Student: The target is the DNA-directed RNA polymerase subunit beta from Nocardia. Its site combines a helical patch with neighbouring strands and loops rich in basic residues.

The target sequence is: MSAPGIEGFDLATPSGRCAYYKMICQLPAEVEPEALGRIVVRAGSLVWGVSVPEPLGRAATDRLRSGGYGLGPIITHPHSLTWTFLVRPDLPDEPRIFAGLFRDRVKVIRDGGLIALPSPADSNAAYRAWLEVPCDTYRPSGRLVVDAVQASLLTRAVRTGR

The starting design, a 72-residue minibinder, is: QRWMFRALLEALKSGLQSEDELERDVRRHFKDAEDDGLPDFGDFTPGSLEEFLELLERFRKMREAERRRERQ

The predicted pose of the binder on its target:
């Protein structure tokens, strides 16, 4: 049995990293055609993103772990202090849900939206990294992640006397 | 498709959020994208942000006109 994941991919180059994302993680990743080497996924039938402020991400992951759920891939953005969960696209098309989340600095990156993945070509100005590294095709339910985020928001509101 | 644009517009029309709240939130999300080295977020680009901000201004003008008529 060969070691899964990293072997056979040159992760130090954008194209090799992108191949790993496509072949091992089944993410529809592309190296952008510009000379920047940025790796992107266009959200669609295979993956959506849920972007949250770091404190909310921390609370939501604590809830998911307590419930016995795997977290899946999570990207951290130190410059904005946000995290992006990569999830299965199973949320209903309900504008009120999206608008409510948007007010709390949470966005659901859905069909047509871009998600930037960590690339060896990322500059310090555009730095992003894996908080939870993808090593297989697993992604949690988008509904599960959003529910955890919403529950964490409700807990905060109760504590502050709302 | 412009899902985020439509969702925010619906929130504005239904009174869930004000024009000022939406402008603040949209600008903050775009700032986050800039900080992360991205030209846009979701289906918002610099052009569609400008379009949305113009829409918010039209709603402000309509609201001011309504208040003027109601006071007279």
């Amino acid at each position: 049995m060969s070691a899964p994941g990293i072997e056979g991919f040159d992760l130090a180059t954008p194209s090799g990293r992108c191949a790993y994302y496509k072949m091992i993680c089944q993410l529809p990743a592309e190296v952008e055609p510009e000379a920047l080497g940025r790796i992107v996924v266009r959200a669609g039938s295979l993956v959506w993103g849920v972007s949250v402020p770091e404190p909310l991400g921390r609370a939501a992951t604590d809830r998911l772990r307590s419930g016995g759920y795997g977290l899946g891939p999570i990207i951290t953005h130190p410059h904005s202090l946000t995290w992006t969960f990569l999830v299965r696209p199973d949320l209903p098309d309900e504008p009120r849900i999206f608008a409510g989340l948007f007010r709390d600095r949470v966005k659901v990156i859905r069909d047509g939206g871009l998600i930037a993945l960590p690339s060896p070509a990322d500059s310090n100005a555009a730095y992003r990294a894996w908080l939870e590294v993808p090593c297989d095709t697993y992604r949690p339910s988008g509904r599960l992640v959003v529910d955890a985020v919403q529950a964490s928001l409700l807990t905060r509101a109760v504590r502050t006397g709302r | 498709q412009r899902w985020m644009f439509r969702a925010l517009l619906e929130a504005l029309k239904s009174g869930l959020q004000s024009e000022d709240e939406l402008e603040r939130d949209v600008r903050r999300h775009f700032k986050d994208a800039e900080d992360d080295g991205l030209p846009d977020f979701g289906d918002f680009t610099p052009g569609s942000l400008e379009e949305f901000l113009e829409l918010l201004e039209r709603f402000r003008k309509m609201r001011e006109a309504e208040r003027r008529r109601e006071r007279q």

Tutor: Every structure and binding effect here comes from computation rather than measurement. Each trial edits the best design so far, called the reference, and is compared with it. Edits always name binder residues.

Student: True or false: Gln17 to Asp with Leu38 to Phe binds less tightly than the reference.

Tutor: True, far less tightly by prediction. Loop residue Gln17 rests against target Arg103, while Leu38 grazes target Arg38, Ala116 and Arg128. An acid near arginine looks attractive, but the variant cannot be placed reliably, so contacts offer no explanation.

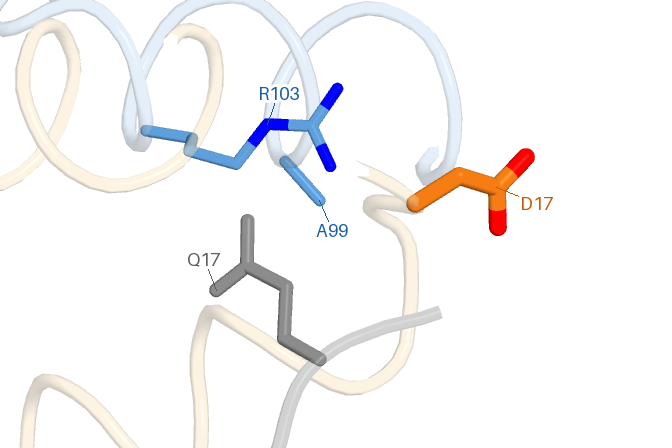
Gln17 to Asp, overlaid on the reference pose, with the old side chain gray, the new one orange, and target Ala99 and Arg103 blue. In every panel, a dashed line is a polar contact in that particular model; the discussion ignores those that don't recur across predictions.

Student: What happens to affinity with His29 to Arg and Gly37 to Tyr?

Tutor: Predicted affinity falls sharply, with no dependable pose. His29, in helix 2, hydrogen-bonds to the backbone of target Phe102, and the loop backbone at Gly37 bonds to target Arg38. Arginine may be repelled by target Arg105 and Lys107, and tyrosine may restrict the loop.

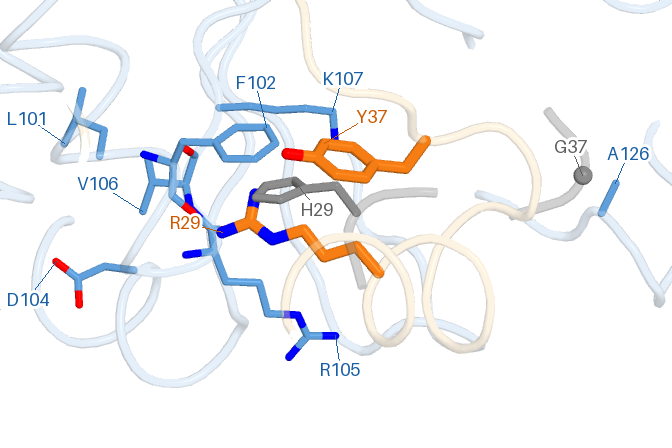
His29 to Arg and Gly37 to Tyr, overlaid on the reference pose near target Phe102, Arg105 and Lys107.

Student: Does Ala11 to Pro with Asp36 to Arg reduce binding?

Tutor: Yes, it greatly reduces predicted binding and leaves the placement uncertain. Ala11 only brushes target Ala99, but proline could disrupt helix 1. Asp36 lies against target His77 and hydrogen-bonds to target Ser80, an arrangement a long, positive side chain probably cannot keep.

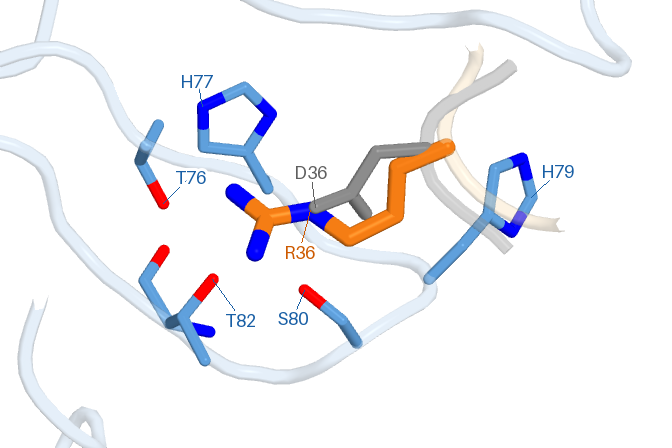
Asp36 to Arg, overlaid on the reference pose near target His77, His79 and Ser80.

Student: How should Ala7 to Val with Gln17 to Val rank?

Tutor: Above the reference in predicted binding, so both edits carry forward. In helix 1, Ala7 meets target Pro95, whereas Val7 also reaches Phe98 and Ala99. Val17 keeps the contact with target Arg103, and binder Trp3 gains a hydrogen bond to target Asp93. Fuller nonpolar packing plausibly helps, though neither edit is isolated.

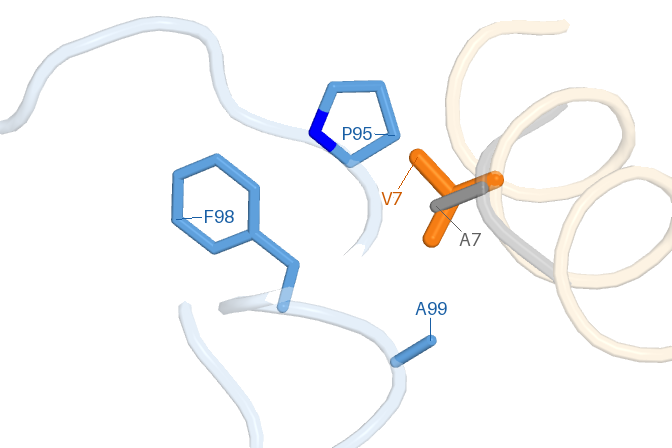
Ala7 to Val beside target Pro95, Phe98 and Ala99.

Student: In deciding what to keep, should we expect Asp32 to Thr with Asp35 to Ser to bind worse?

Tutor: Yes, it is predicted to be far worse. In helix 2, Asp32 forms a salt bridge with target Arg105, and Asp35 sits against target His79 and Ser80. Their replacements only skim the surface, and losing negative charge probably hurts at this basic site.

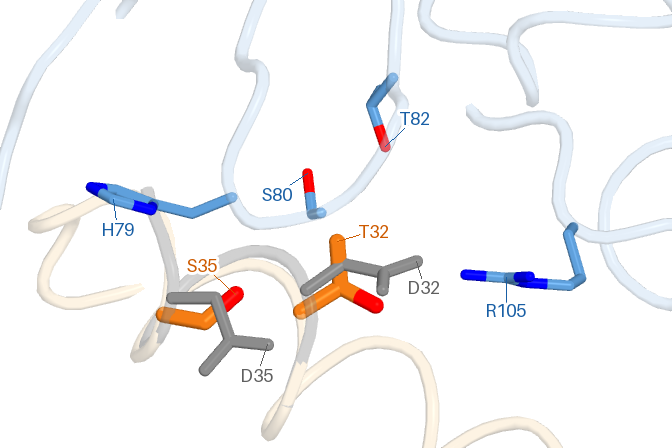
Asp32 to Thr and Asp35 to Ser beside target His79, Ser80, Thr82 and Arg105.

Student: Suppose someone changes Val17 to Glu and Ala33 to Glu. Is that an upgrade?

Tutor: No, a large predicted downgrade, without a trustworthy pose. Val17 leans on target Arg103, while Ala33 in helix 2 has no lasting target contact. Extra negative charge apparently does not help just anywhere.

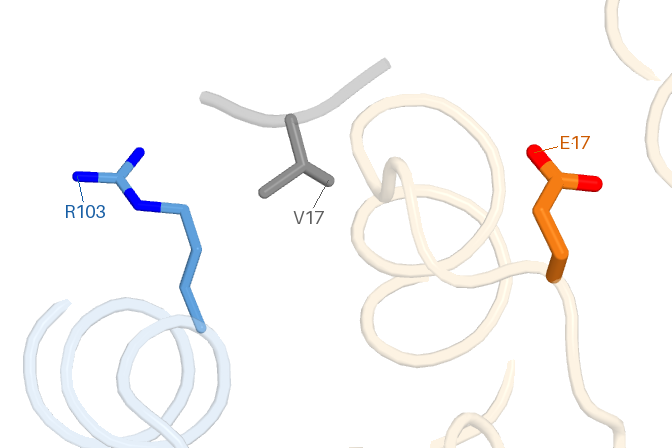
Val17 to Glu, overlaid on the reference pose near target Arg103.

Student: True or false: Leu22 to Ile with Phe41 to Val binds less tightly.

Tutor: True, modelled binding is weaker. Loop residue Phe41 lies against target Phe102 and Lys107, contacts that valine loses, presumably for lack of reach. Position 22 has no steady contact either way. A new salt bridge from binder Asp25 to target Arg103 does not compensate.

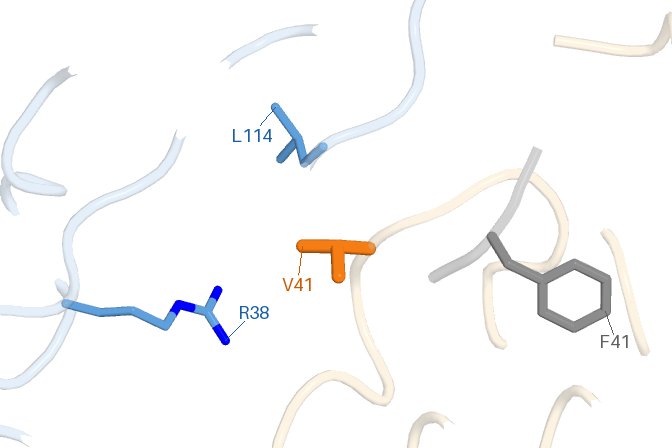
Phe41 to Val near target Arg38 and Leu114, with the old binder overlaid on the new pose.

Student: What happens to affinity with Leu16 to Glu and Asp32 to Glu?

Tutor: Computed affinity falls. Yet Glu32 keeps the salt bridge to target Arg105 and adds one to target Lys107, which also gains a hydrogen bond from binder His29. Loop position 16 stays peripheral, losing a faint touch on target Ala99. The contacts do not explain the drop.

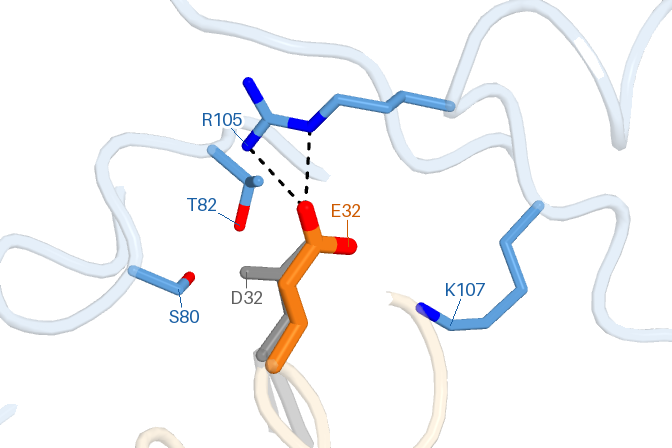
Asp32 to Glu beside target Ser80, Arg105 and Lys107.

Student: Does Leu8 to Ile with Arg28 to Lys reduce binding?

Tutor: Yes, predicted binding drops greatly. Position 8 in helix 1 loses target Phe102, and position 28 in helix 2 loses target Arg105. The binder shifts, and its Val26 also leaves Phe102. Both edits preserve chemical class, which suggests that shape matters.

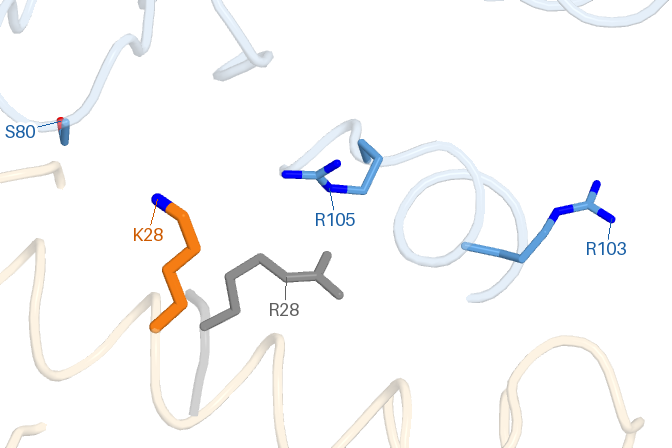
Arg28 to Lys near target Ser80, Arg103 and Arg105.

Student: Where does Glu10 to Trp with Leu38 to Phe rank?

Tutor: About level with the reference in predicted binding, so neither edit is kept. Trp10 keeps target Pro95 and adds Arg96. Phe38 settles against target Arg38, Val40, Leu114 and Ala116, where leucine makes only glancing contact. Binder Gly37 loses its backbone hydrogen bond to target Arg38, perhaps offsetting the added packing.

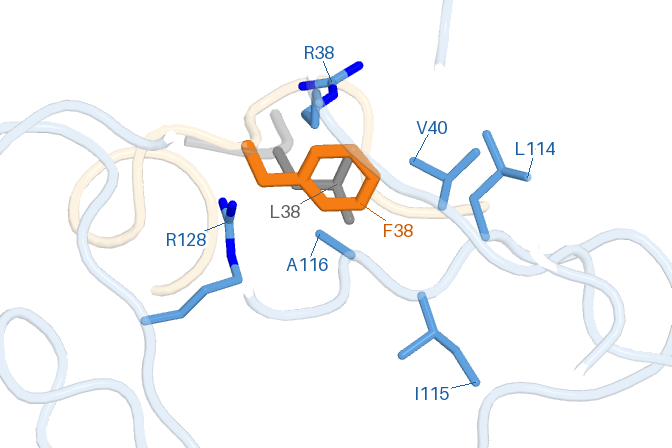
Leu38 to Phe beside target Arg38, Val40, Leu114 and Ala116.

Student: Should Leu38 to Ile with Phe41 to Tyr bind worse than the reference?

Tutor: Yes, worse by prediction. Ile38 remains loosely engaged. Tyr41 keeps target Lys107 but trades Phe102 for Ile109. Binder Phe44 picks up target Phe102, while binder Glu10 loses target Pro95. The added hydroxyl or altered branching may seat this loop less well.

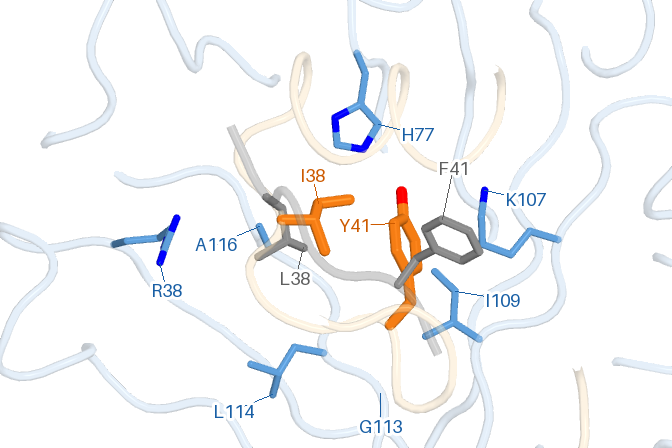
Phe41 to Tyr and Leu38 to Ile near target His77, Lys107, Ile109 and Leu114.

Student: Would Asp35 to Lys with Phe41 to Ser be an upgrade?

Tutor: No, a steep computed downgrade. Lys35 keeps target His79 but loses Ser80, and Ser41 meets target Leu114 instead of Phe102 and Lys107. Charge reversal and the missing ring probably outweigh new contacts from binder Gly37 and Pro39.

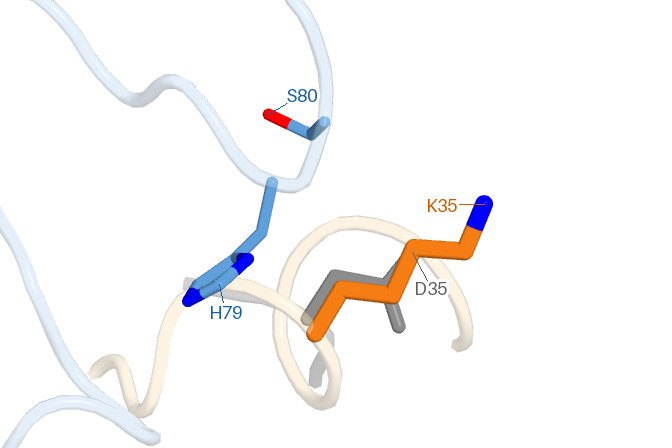
Asp35 to Lys beside target His79 and Ser80.

Student: True or false: Arg28 to Gln with Asp35 to Arg binds less tightly.

Tutor: True, much less tightly in the model. Gln28 loses the contact with target Arg105. Arg35 gains a hydrogen bond to the backbone of target His79 but gives up Ser80. A short acid may suit that basic neighbourhood better, though either edit could be responsible.

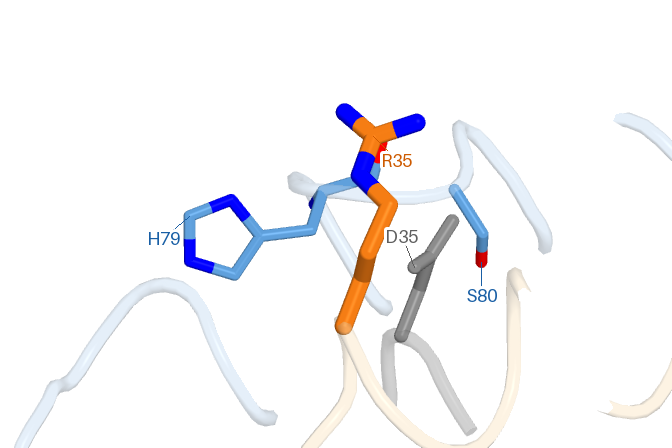
Asp35 to Arg beside target His79 and Ser80.

Student: What happens to affinity with Leu8 to Val and Glu10 to Ala?

Tutor: Predicted affinity rises, making this the new reference. Val8 retains target Phe102, and Ala10 touches target Arg96 as well as Pro95. Binder Trp3 and Arg6 gain target Pro95, and binder Met4 gains target Lys107. Smaller side chains may let helix 1 settle better, although the binder loses its Trp3 bond to target Asp93, Val7 contact with target Ala99 and Phe41 contact with target Phe102.

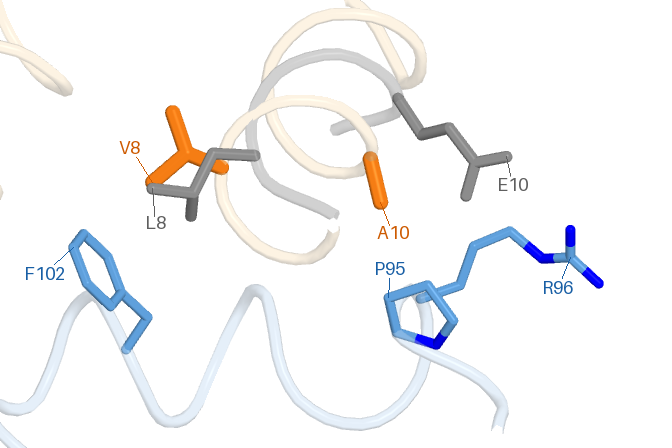
Glu10 to Ala and Leu8 to Val beside target Pro95, Arg96 and Phe102.

Student: Does Asp35 to Phe with Leu38 to Ser reduce binding?

Tutor: Yes, the predicted loss is large. Phe35 leaves target His79 and Ser80 and merely grazes Tyr127, while Ser38 loses leucine's contact with target Ala116. The salt bridge from binder Asp25 to target Arg103 also disappears. Each replacement seems to have the opposite polarity to what its patch prefers.

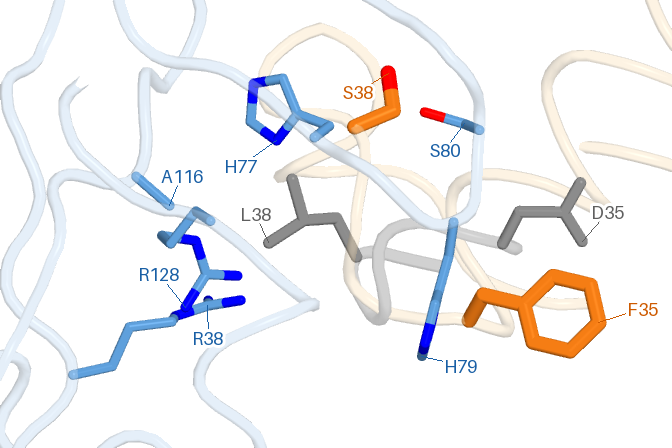
Asp35 to Phe and Leu38 to Ser near target His79, Ser80 and Ala116.

Student: How should Asp35 to Phe with Gly47 to Ala rank?

Tutor: Far below the reference in predicted binding, with no reliable placement. Gly47, in helix 3, has no steady target contact. Removing Asp35 from target His79 and Ser80 is again the suspect, though an effect of alanine on the fold cannot be excluded.

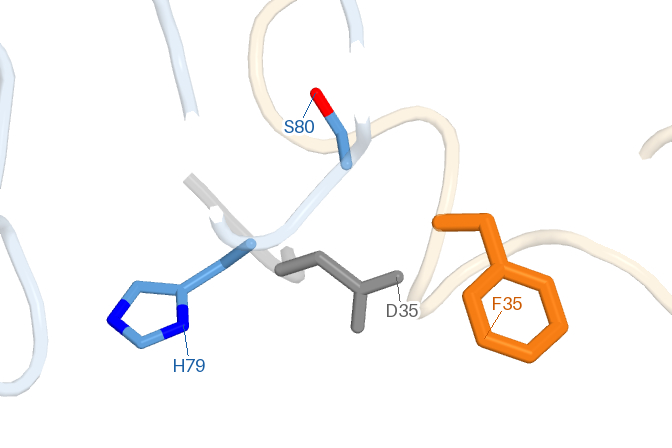
Asp35 to Phe, overlaid on the reference pose near target His79 and Ser80.

Student: Should we expect Asp25 to Ala with Leu49 to Glu to bind worse?

Tutor: Yes, far worse by prediction, and the pose is unresolved. Asp25, in helix 2, touches target Phe102 and pairs with target Arg103 in a salt bridge that alanine cannot make. Leu49 makes no lasting target contact, but a charge there might unsettle the packing of helix 3.

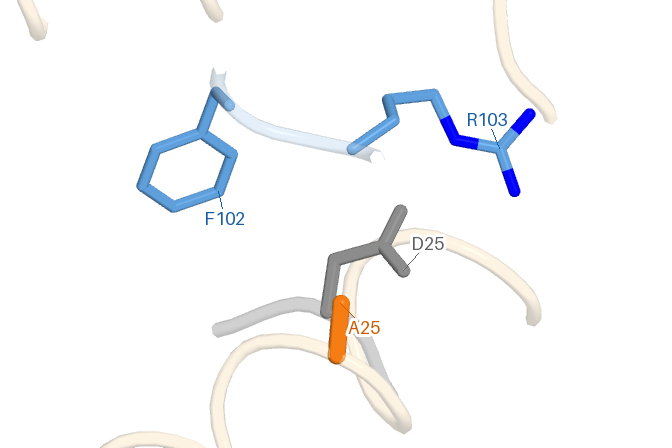
Asp25 to Ala, overlaid on the reference pose near target Phe102 and Arg103.

Student: Suppose someone changes Val17 to Ala and Leu22 to Pro. Is that an upgrade?

Tutor: No, a large modelled downgrade, with no convincing pose. In the reference, Val17 meets target Arg103 and Leu22 meets target Phe102. Alanine offers less surface, and proline probably distorts helix 2.

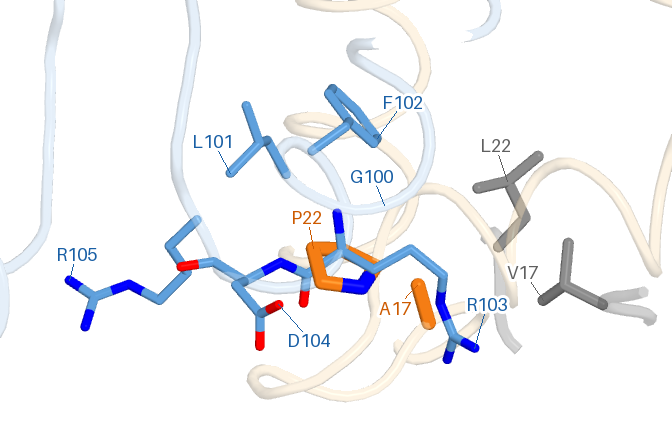
Val17 to Ala and Leu22 to Pro, overlaid on the reference pose near target Phe102 and Arg103.

Student: Which design comes out best overall?

Tutor: The one carrying Ala7 to Val, Leu8 to Val, Glu10 to Ala and Gln17 to Val. Its predicted binding is far better than the starting design's, and its interface is modelled with confidence.

Its sequence is: QRWMFRVVLAALKSGLVSEDELERDVRRHFKDAEDDGLPDFGDFTPGSLEEFLELLERFRKMREAERRRERQ

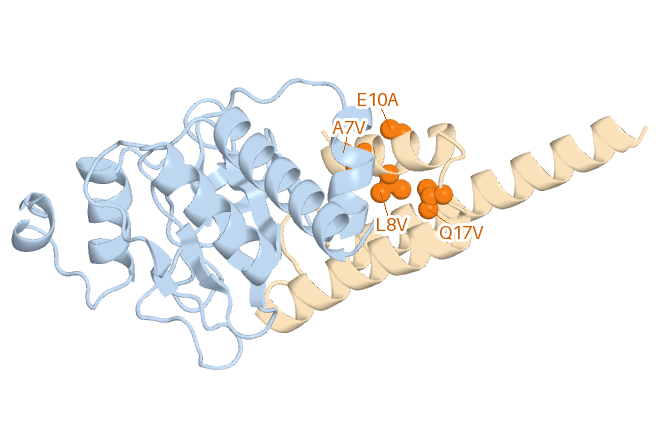
The final complex, with the target pale blue, the binder pale orange and side chains that differ from the start as orange spheres.

Student: What does this target want from a binder?

Tutor: The predictions favor nonpolar cover for target Pro95, Phe98 and Phe102, supplied by binder Trp3, Met4, Val7, Val8, Ala10, Leu22 and Val26, with Val17 against target Arg103. Fit appears to matter more than bulk: at position 8, valine keeps its contact where the isoleucine variant loses it.

Along helix 2, they favor precisely placed polar groups. Binder Asp25 and Asp32 pair with target Arg103 and Arg105, binder His29 bonds to the backbone of target Phe102, and binder Asp35 and Asp36 engage the region around target Ser80. Binder Arg28 seems worth keeping despite its like charge with target Arg105. In the following loop, they favor a sizeable nonpolar residue at 38 and phenylalanine at 41, which finally lies against target Arg38, Val40 and Leu114 through Ala116.

They disfavor variants that replace Asp35 or Phe41, put acids at 17, or introduce proline into helices. Because the edits come in pairs, these single-position preferences remain inferences, and extra contacts alone do not guarantee better predicted binding.